# A nanobody against the helix and strand edge of a DUF2325 domain

This site on a DUF2325 domain-containing protein from Myxococcota poses a mixed chemical problem. A binder must cover nonpolar side chains between a helix and a β-strand, supply hydrogen-bond partners to the strand's exposed backbone, and accommodate nearby charges of both signs. The binder here is a 122-residue nanobody (VHH). All structures and mutational effects are inferred from computational predictions, and none is measured.

Target sequence: MPPSKSAEPSTVLLLGGKGGLLRHYRDAVEEQGYKLRYFEKRLPSNQRRTLGKVALVVVMVNMMSHALLNQAREAADEGASVVYLKTASVSALRDALSRRA

Starting nanobody: EVQLQASGGGFVQPGGSLRLSCAASGSIFSFFPMGWFRQAPGKEREFVSAISSKSSGKSYYADSVKGRFTISRDNSKNTVYLQMNSLRAEDTATYYCAPASLRTSDYYYDYWGQGTQVTVSS

Structure prediction before any mutation:
């Protein structure tokens, strides 16, 4: 019997930022053993159902659409683990993840 | 651009009271759940209190301040308040406001604005 894949990486949900940096964001997230789900402008409900277990929500507070702002607010109100970044930089994301579990 | 300005600190005797204010500018950022944090010299910043983004939402407190501090918000003014009563010497710290997560201490914010100094001295 093949071993079960019980160690699927937890998800980092990244909201906002700059879509052109997606590859770099993914690299930073995967360096820490997470998988990335990224939404630049909105999180459609059909995609929301596919998120799985979210370990961390990263919010790029100055690079957010109004739709994402409401979704980020709801997640934070529900007690999700949240990282708030002032900038959309890959280095800020990388630093924040390296300091957190 | 998000700017967070804490104010209302000062010198007070033990048992006294102060009310802190935190104004957000340049965004609707103050609609997020908000928290108060404090840092005494040589110590790590610690959680004090947090409040839901809803005006009638839940509030949370560190055990060390429960029953003495009350957090509130006025979303029409983009302002969060911390009423501090029965102040003690160990409440001496610089107080900061920042967005928060309501049910976990697992948070990070990559910059902090100016804080406001609270000094409780006999």
């Amino acid at each position: 019997m093949p071993p079960s894949k019980s160690a699927e990486p937890s998800t980092v949900l990244l909201l906002g930022g700059k879509g052109g940096l997606l590859r770099h964001y993914r690299d930073a997230v995967e360096e820490q053993g997470y998988k990335l789900r990224y939404f630049e402008k909105r999180l459609p409900s059909n995609q929301r159902r596919t998120l799985g277990k979210v370990a961390l929500v990263v919010v790029m507070v100055n690079m957010m659409s109004h739709a994402l702002l409401n979704q980020a607010r709801e997640a934070a109100d529900e007690g999700a683990s949240v990282v708030y970044l002032k900038t959309a930089s890959v280095s800020a994301l990388r630093d924040a993840l390296s300091r957190r579990a | 651009e998000v700017q967070l300005q804490a104010s209302g600190g000062g010198f007070v005797q033990p048992g006294g009271s102060l009310r802190l204010s935190c104004a957000a500018s340049g965004s609707i950022f103050s609609f997020f759940p908000m928290g108060w944090f404090r840092q005494a010299p040589g110590k790590e910043r610690e959680f004090v209190s947090a409040i839901s983004s809803k005006s009638s939402g839940k509030s949370y407190y560190a055990d060390s301040v429960k029953g003495r501090f009350t957090i509130s918000r006025d979303n029409s003014k983009n302002t969060v308040y911390l009423q501090m009563n029965s102040l003690r010497a160990e409440d001496t710290a610089t107080y900061y406001c920042a967005p928060a997560s309501l049910r976990t201490s697992d948070y990070y914010y990559d910059y902090w604005g100016q804080g406001t100094q609270v000094t409780v001295s006999s």

Residues are numbered sequentially along each chain, without an antibody numbering scheme. Initially, the nanobody's CDR1 and CDR2 loops meet the target helix that carries L69 to D77, while CDR3 runs along the target strand from V82 to L85. Each step mutates the nanobody and is compared with the reference, the best design so far, beginning with the starting sequence.

## The helix face and the adjoining strand

Once S53E+R103K is made, the binder is predicted to grip the target more loosely than the reference does. In the reference, S53 of CDR2 lies against the target's R73 and hydrogen-bonds to D77, while R103 of CDR3 touches the target's G79. The variant cannot be placed reliably. A glutamate beside D77 may be repelled, although the lysine could also contribute.

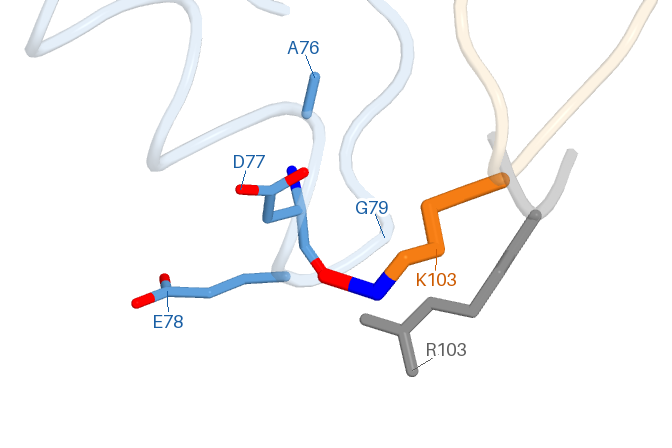
R103K near the target's D77, E78 and G79, with the old side chain in gray, the new one in orange and target residues in blue. Each close-up shows one of several predicted models, with close polar atoms joined by dashes; the text follows the consensus of the predictions, so the two can differ.

As for F32I, the binder ends up with weaker predicted binding. F32 of CDR1 bridges helix and strand, contacting the target's V59, L69, A72, R73 and Y84. No dependable pose emerges with isoleucine, whose shorter, branched side chain probably cannot span the same surface as a flat ring.

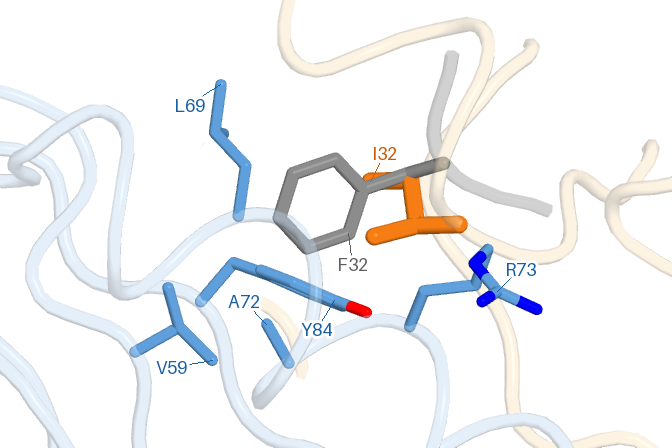
F32I among the target's V59, L69, A72, R73 and Y84.

With P99M+D106S in place, predicted binding falls sharply. Both positions belong to CDR3: P99 rests against the target's Y84, and D106 hydrogen-bonds to S81 and forms a salt bridge with R100. The pair removes a backbone constraint and a charge together, and the uncertain structure does not reveal which matters.

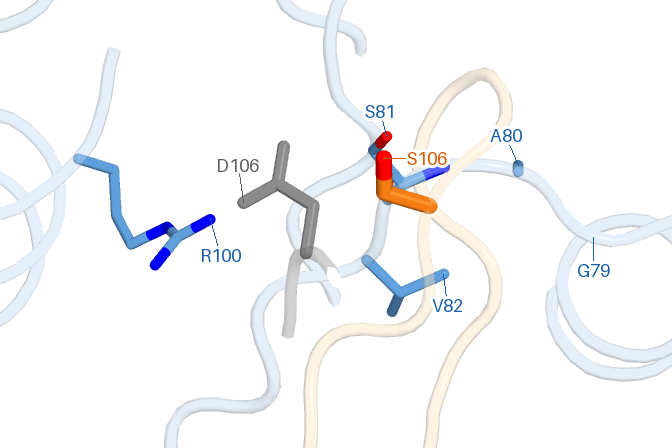
D106S, overlaid on the reference pose, near the target's S81, V82 and R100.

## CDR3 along the strand, from E78 to K86

Once F29L+Y111H is made, the binder is expected to hold the target more tightly. L29 in CDR1 does not keep phenylalanine's steady contact with the target's V61. At the end of CDR3, H111 still lies against the target's K86 and adds a hydrogen bond to it, while the binder's L102 gains a backbone hydrogen bond with A76. These bonds may help, but neither mutation is tested alone. This variant becomes the reference.

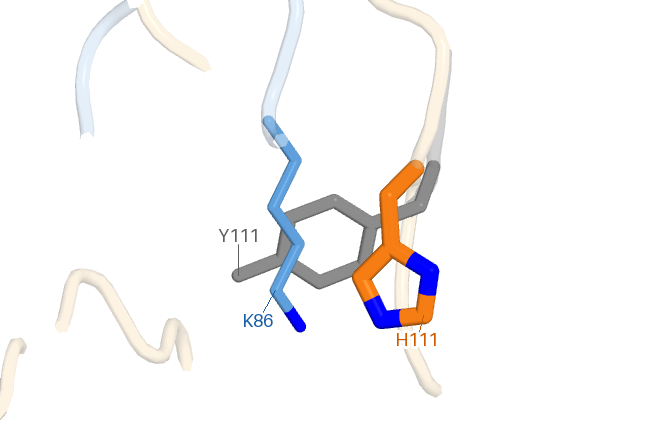
Y111H beside the target's K86.

As for D106S, the modelled binding ends up stronger, and the mutation is carried forward. Serine gives up the salt bridge to the target's R100 but keeps the hydrogen bonds to S81 and the V82 backbone. The binder's S101 also gains a bond to the A76 backbone. The salt bridge thus appears dispensable here, which casts suspicion on P99M in the earlier pair.

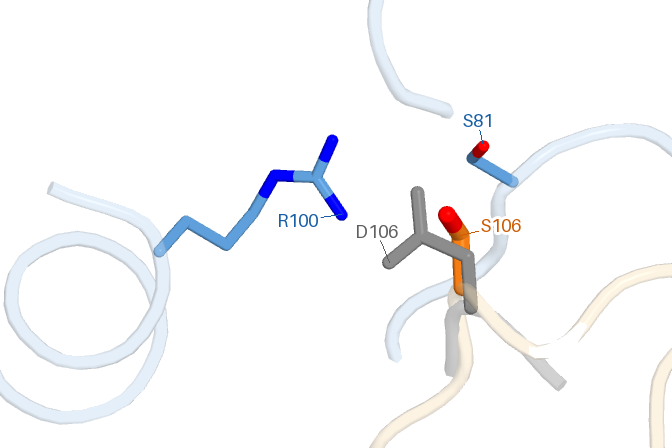
D106S beside the target's S81 and R100.

With S101H+S106H in place, predicted affinity drops steeply. The reference's S101 bonds to the target backbone at A76 and A80 and touches V82, while S106 engages S81 and V82. The variant has no trustworthy pose. Imidazole rings plausibly crowd places where small hydroxyl groups approach the target closely, though either mutation could be responsible.

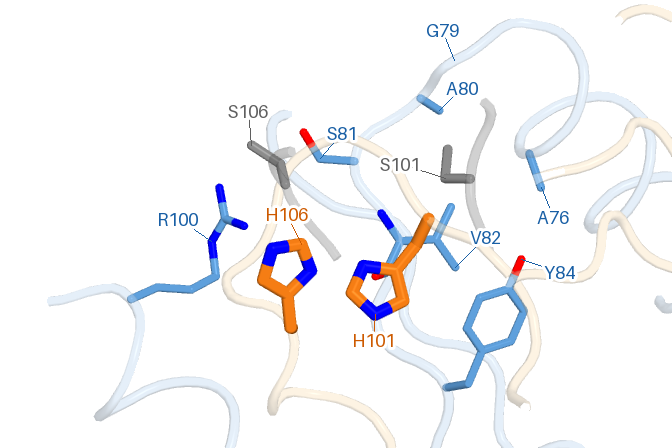
S101H+S106H, overlaid on the reference pose, near the target's A76, A80, S81 and V82.

Once R103Y+S106D+H111Y is made, the computed grip is far looser. Y103 touches the target's G79 but lacks arginine's hydrogen bond to the E78 backbone. D106 regains the R100 salt bridge while losing the backbone bond with V82, and Y111 lies against K86 as histidine does. Removing a positive charge beside the target's acidic D77 and E78 may be costly, but two earlier mutations are also reversed.

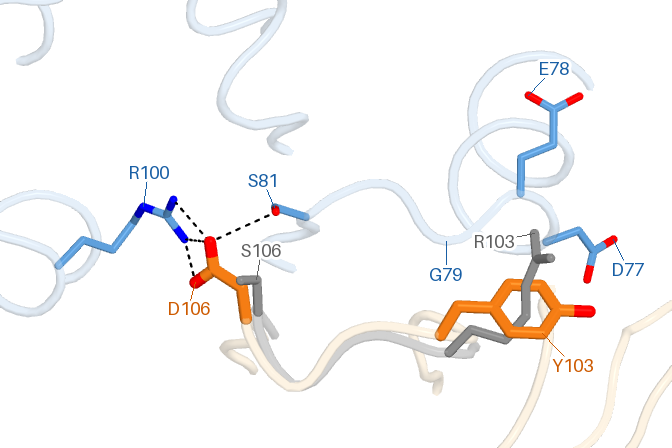
R103Y and S106D near the target's E78, G79, S81 and R100.

As for L29F+Y109F, the binder is predicted to bind less well. Position 29 touches the target's V61 with either side chain in this comparison, and position 109 of CDR3 stays against Y84 without its hydroxyl. Only the binder's T104 loses a contact, with G79, so the contacts explain little of the decline.

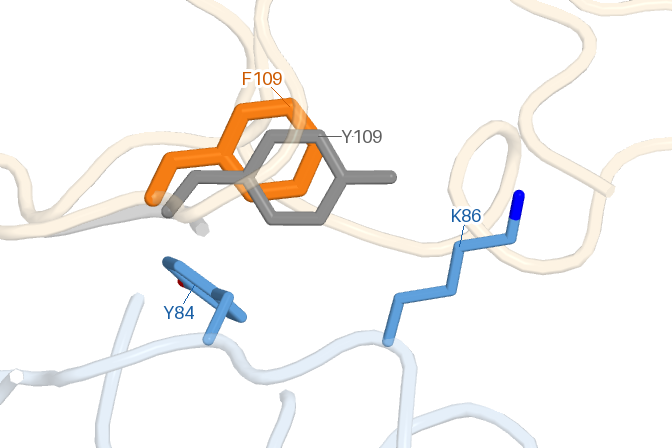
Y109F beside the target's Y84 and K86.

## Around R73, D77 and Y84

With L29Y+S53D in place, expected binding falls a long way. The reference has leucine against the target's V61 and serine bonded to D77, whereas the variant's position is unresolved. As with S53E, an acid next to D77 is a plausible liability, though the larger residue at 29 may share the blame.

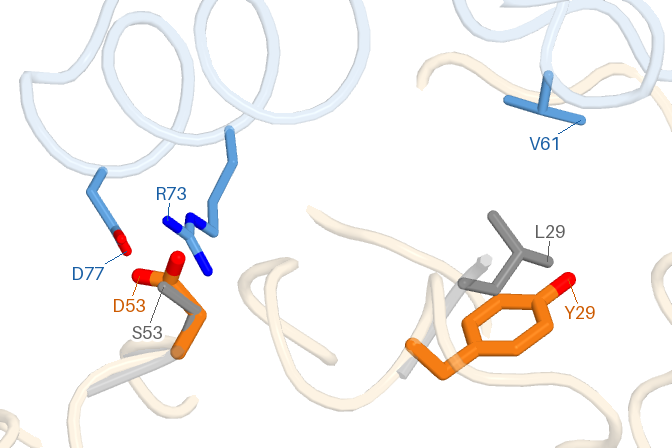
L29Y+S53D, overlaid on the reference pose, near the target's V61, R73 and D77.

Once F32L is made, the modelled grip loosens. Leucine still reaches the target's L69, A72 and Y84 but no longer R73. The binder also loses P33's contact and S53's backbone hydrogen bond with D77, along with T104's contact with G79. Taken with F32I, this suggests that the phenyl ring seats the neighboring loops in a way these aliphatic side chains do not.

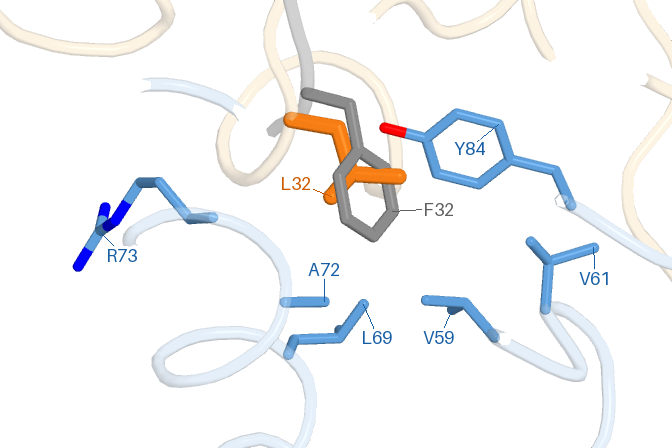
F32L among the target's L69, A72, R73 and Y84.

As for S53L+S106D, predicted binding ends up much weaker. Leucine removes the hydroxyl beside the target's D77, and aspartate restores a charge near S81 and R100. Aspartate is compatible with the starting pose, so leucine is the likelier source of trouble, but the variant yields no reliable structure to support this.

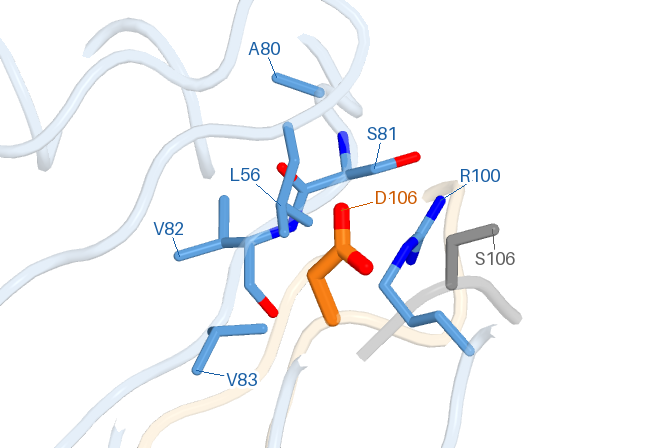
S106D, overlaid on the reference pose, near the target's S81, V82 and R100.

With F32E+P99W+H111Q in place, computed affinity falls heavily. The old side chains cover the target's L69 and A72 (F32), Y84 (F32 and P99) and K86 (H111), and the new contacts cannot be established. A carboxylate on a largely nonpolar patch and an indole in place of compact proline are each plausible causes.

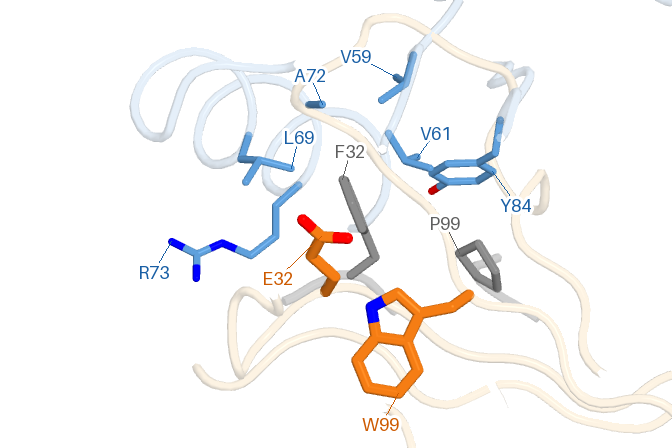
F32E+P99W, overlaid on the reference pose, among the target's V59, L69, A72, R73 and Y84.

Once P99L+L102V is made, the binder is predicted to hold on far more loosely. In the reference, P99 meets the target's Y84, while L102 lies against D77 and makes a backbone bond with A76. The variant finds no convincing placement. Losing proline's ring and adding a β-branched residue could each reshape CDR3.

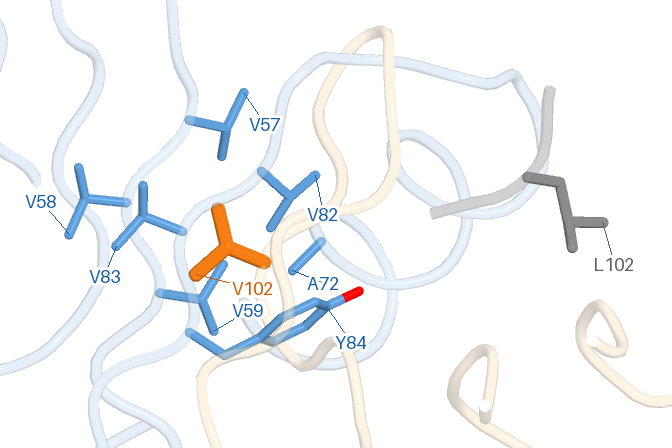
L102V, overlaid on the reference pose, with the target's V59, A72, V82 and Y84.

## The loops between the helix end and the strand

As for A100V+S106D, predicted binding ends up better, and the pair enters the reference. V100 in CDR3 keeps alanine's backbone hydrogen bond to the target's Y84. D106 recovers the R100 salt bridge while retaining the bonds to S81 and V82. Because the opposite exchange at 106 is favorable earlier, the salt bridge is not a sufficient explanation. Valine may stabilize an extended backbone, but its effect is not isolated.

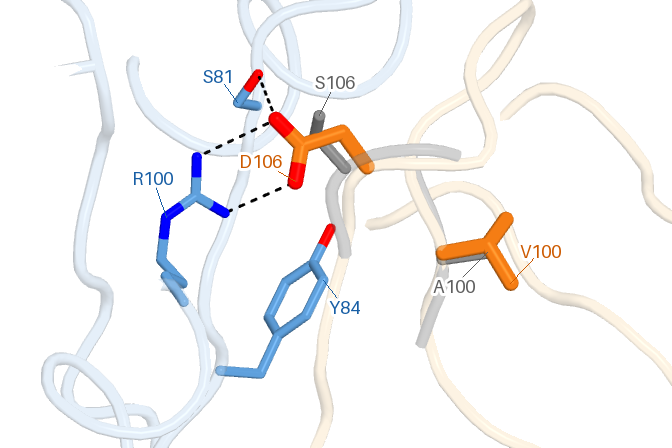
A100V+S106D beside the target's S81, Y84 and R100.

With L102M in place, predicted binding stays about level, and the reference keeps leucine. Methionine preserves the backbone bond with the target's A76 and the contact with D77. The binder's R103 replaces T104 against G79, while S52 and S101 lose hydrogen bonds to D77 and A76, respectively. Position 102 seems to tolerate either nonpolar chain, perhaps because its hydrogen bond uses the backbone.

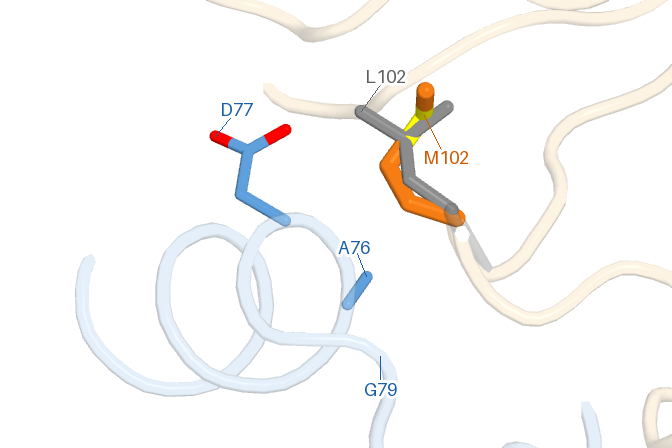
L102M beside the target's A76, D77 and G79.

Once L29V+S53Y+S105T is made, the expected grip tightens, and all three mutations are retained. Y53 gives up serine's side-chain bond to the target's D77 but keeps the backbone bond and spreads across R73, E74 and D77. The binder's Q3 and P33 gain contacts with K86 and R73, while its V2 and S101 lose those with N62 and V82. Positions 29 and 105 have no steady target contact before or after. The broad, neutral ring is therefore an attractive explanation, though an unproven one.

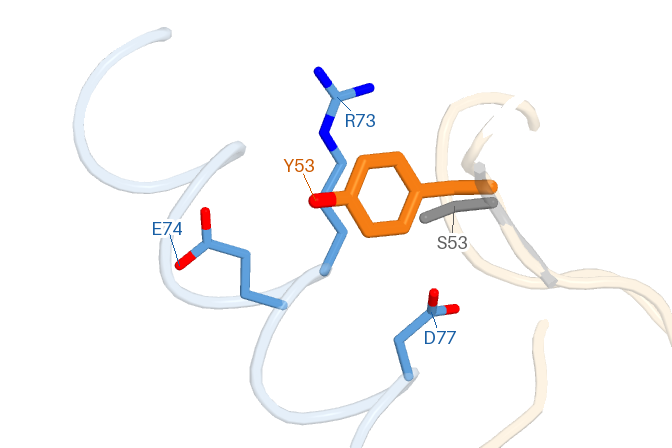
S53Y against the target's R73, E74 and D77.

As for P99K, the binder ends up far weaker in the prediction. Proline lies against the target's Y84, and with lysine no credible pose remains. This single mutation shows the position's sensitivity directly. Variants containing methionine, tryptophan or leucine here also fare badly, so proline's compactness or backbone constraint probably matters beyond any effect of charge.

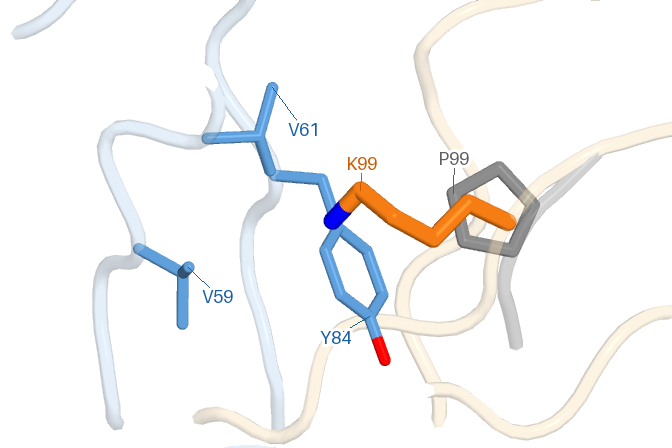
P99K, overlaid on the reference pose, near the target's V59, V61 and Y84.

With S27D+S52N+D106R in place, modelled binding declines steeply. In the reference, S27 of CDR1 hydrogen-bonds to the target's N62, S52 of CDR2 bonds to D77, and D106 engages S81, V82 and R100. The variant's contacts are indeterminate. Arginine facing R100 should be repelled, but both serine hydroxyls are lost as well.

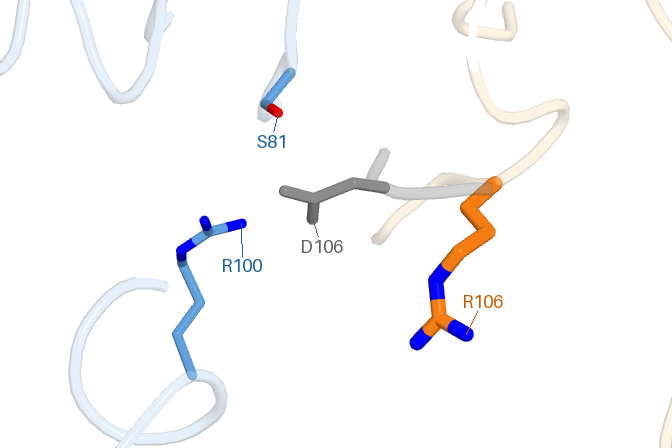
D106R, overlaid on the reference pose, beside the target's S81 and R100.

Once F31V+R103K+Y108N is made, the predicted hold is much looser. The reference's F31, in CDR1, covers the target's L69, and R103 bonds to the E78 backbone. Y108 of CDR3 pairs with the backbone of V82 and Y84, lies over V83, A96 and R99, and hydrogen-bonds to R99. No secure pose is found. Removing two rings probably sacrifices considerable packing, although the individual costs are unknown.

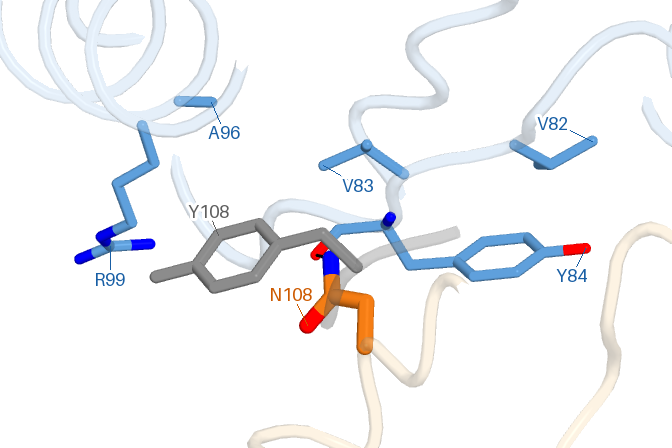
Y108N among the target's V82, V83, Y84, A96 and R99.

## What the target asks of a binder

The best design overall carries F29V+S53Y+A100V+S105T+Y111H relative to the start, with position 106 back at aspartate. It is predicted to bind far better than the starting nanobody, and its interface is modelled with moderate confidence.

Final nanobody: EVQLQASGGGFVQPGGSLRLSCAASGSIVSFFPMGWFRQAPGKEREFVSAISYKSSGKSYYADSVKGRFTISRDNSKNTVYLQMNSLRAEDTATYYCAPVSLRTTDYYYDHWGQGTQVTVSS

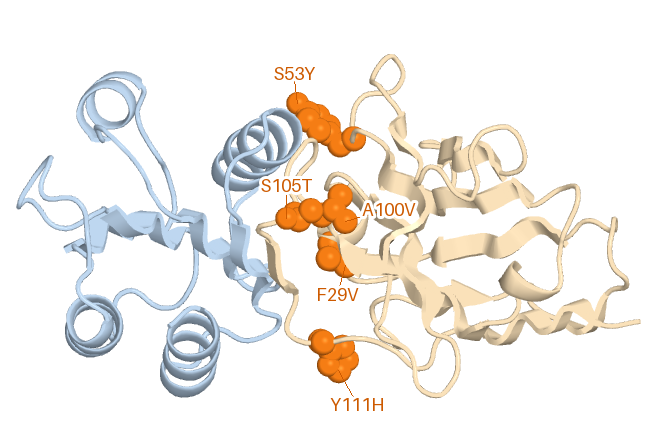
The final complex, with the target in pale blue, the binder in pale orange and side chains that differ from the start as orange spheres.

The predictions most clearly favor phenylalanine at binder position 32, between the target's helix and Y84, and proline at 99, against Y84. Single mutations support both. They also favor a CDR3 that pairs with the target's backbone through positions 102, 106, 108 and 110, with Y108 covering V83, A96 and R99. Position 106 accepts a small polar residue, serine or aspartate, and 102 accepts leucine or methionine.

On the weaker evidence of combined mutations, the predictions favor tyrosine or serine at 53 beside the target's D77, a smaller aliphatic residue at 29, valine at 100, serine at 101, arginine at 103 near E78, and histidine at 111 against K86. They disfavor aliphatic substitutes for F32 and replacement of P99 and, more tentatively, acids or leucine at 53, bulky or basic residues at 101 and 106, and loss of the rings at 31 and 108.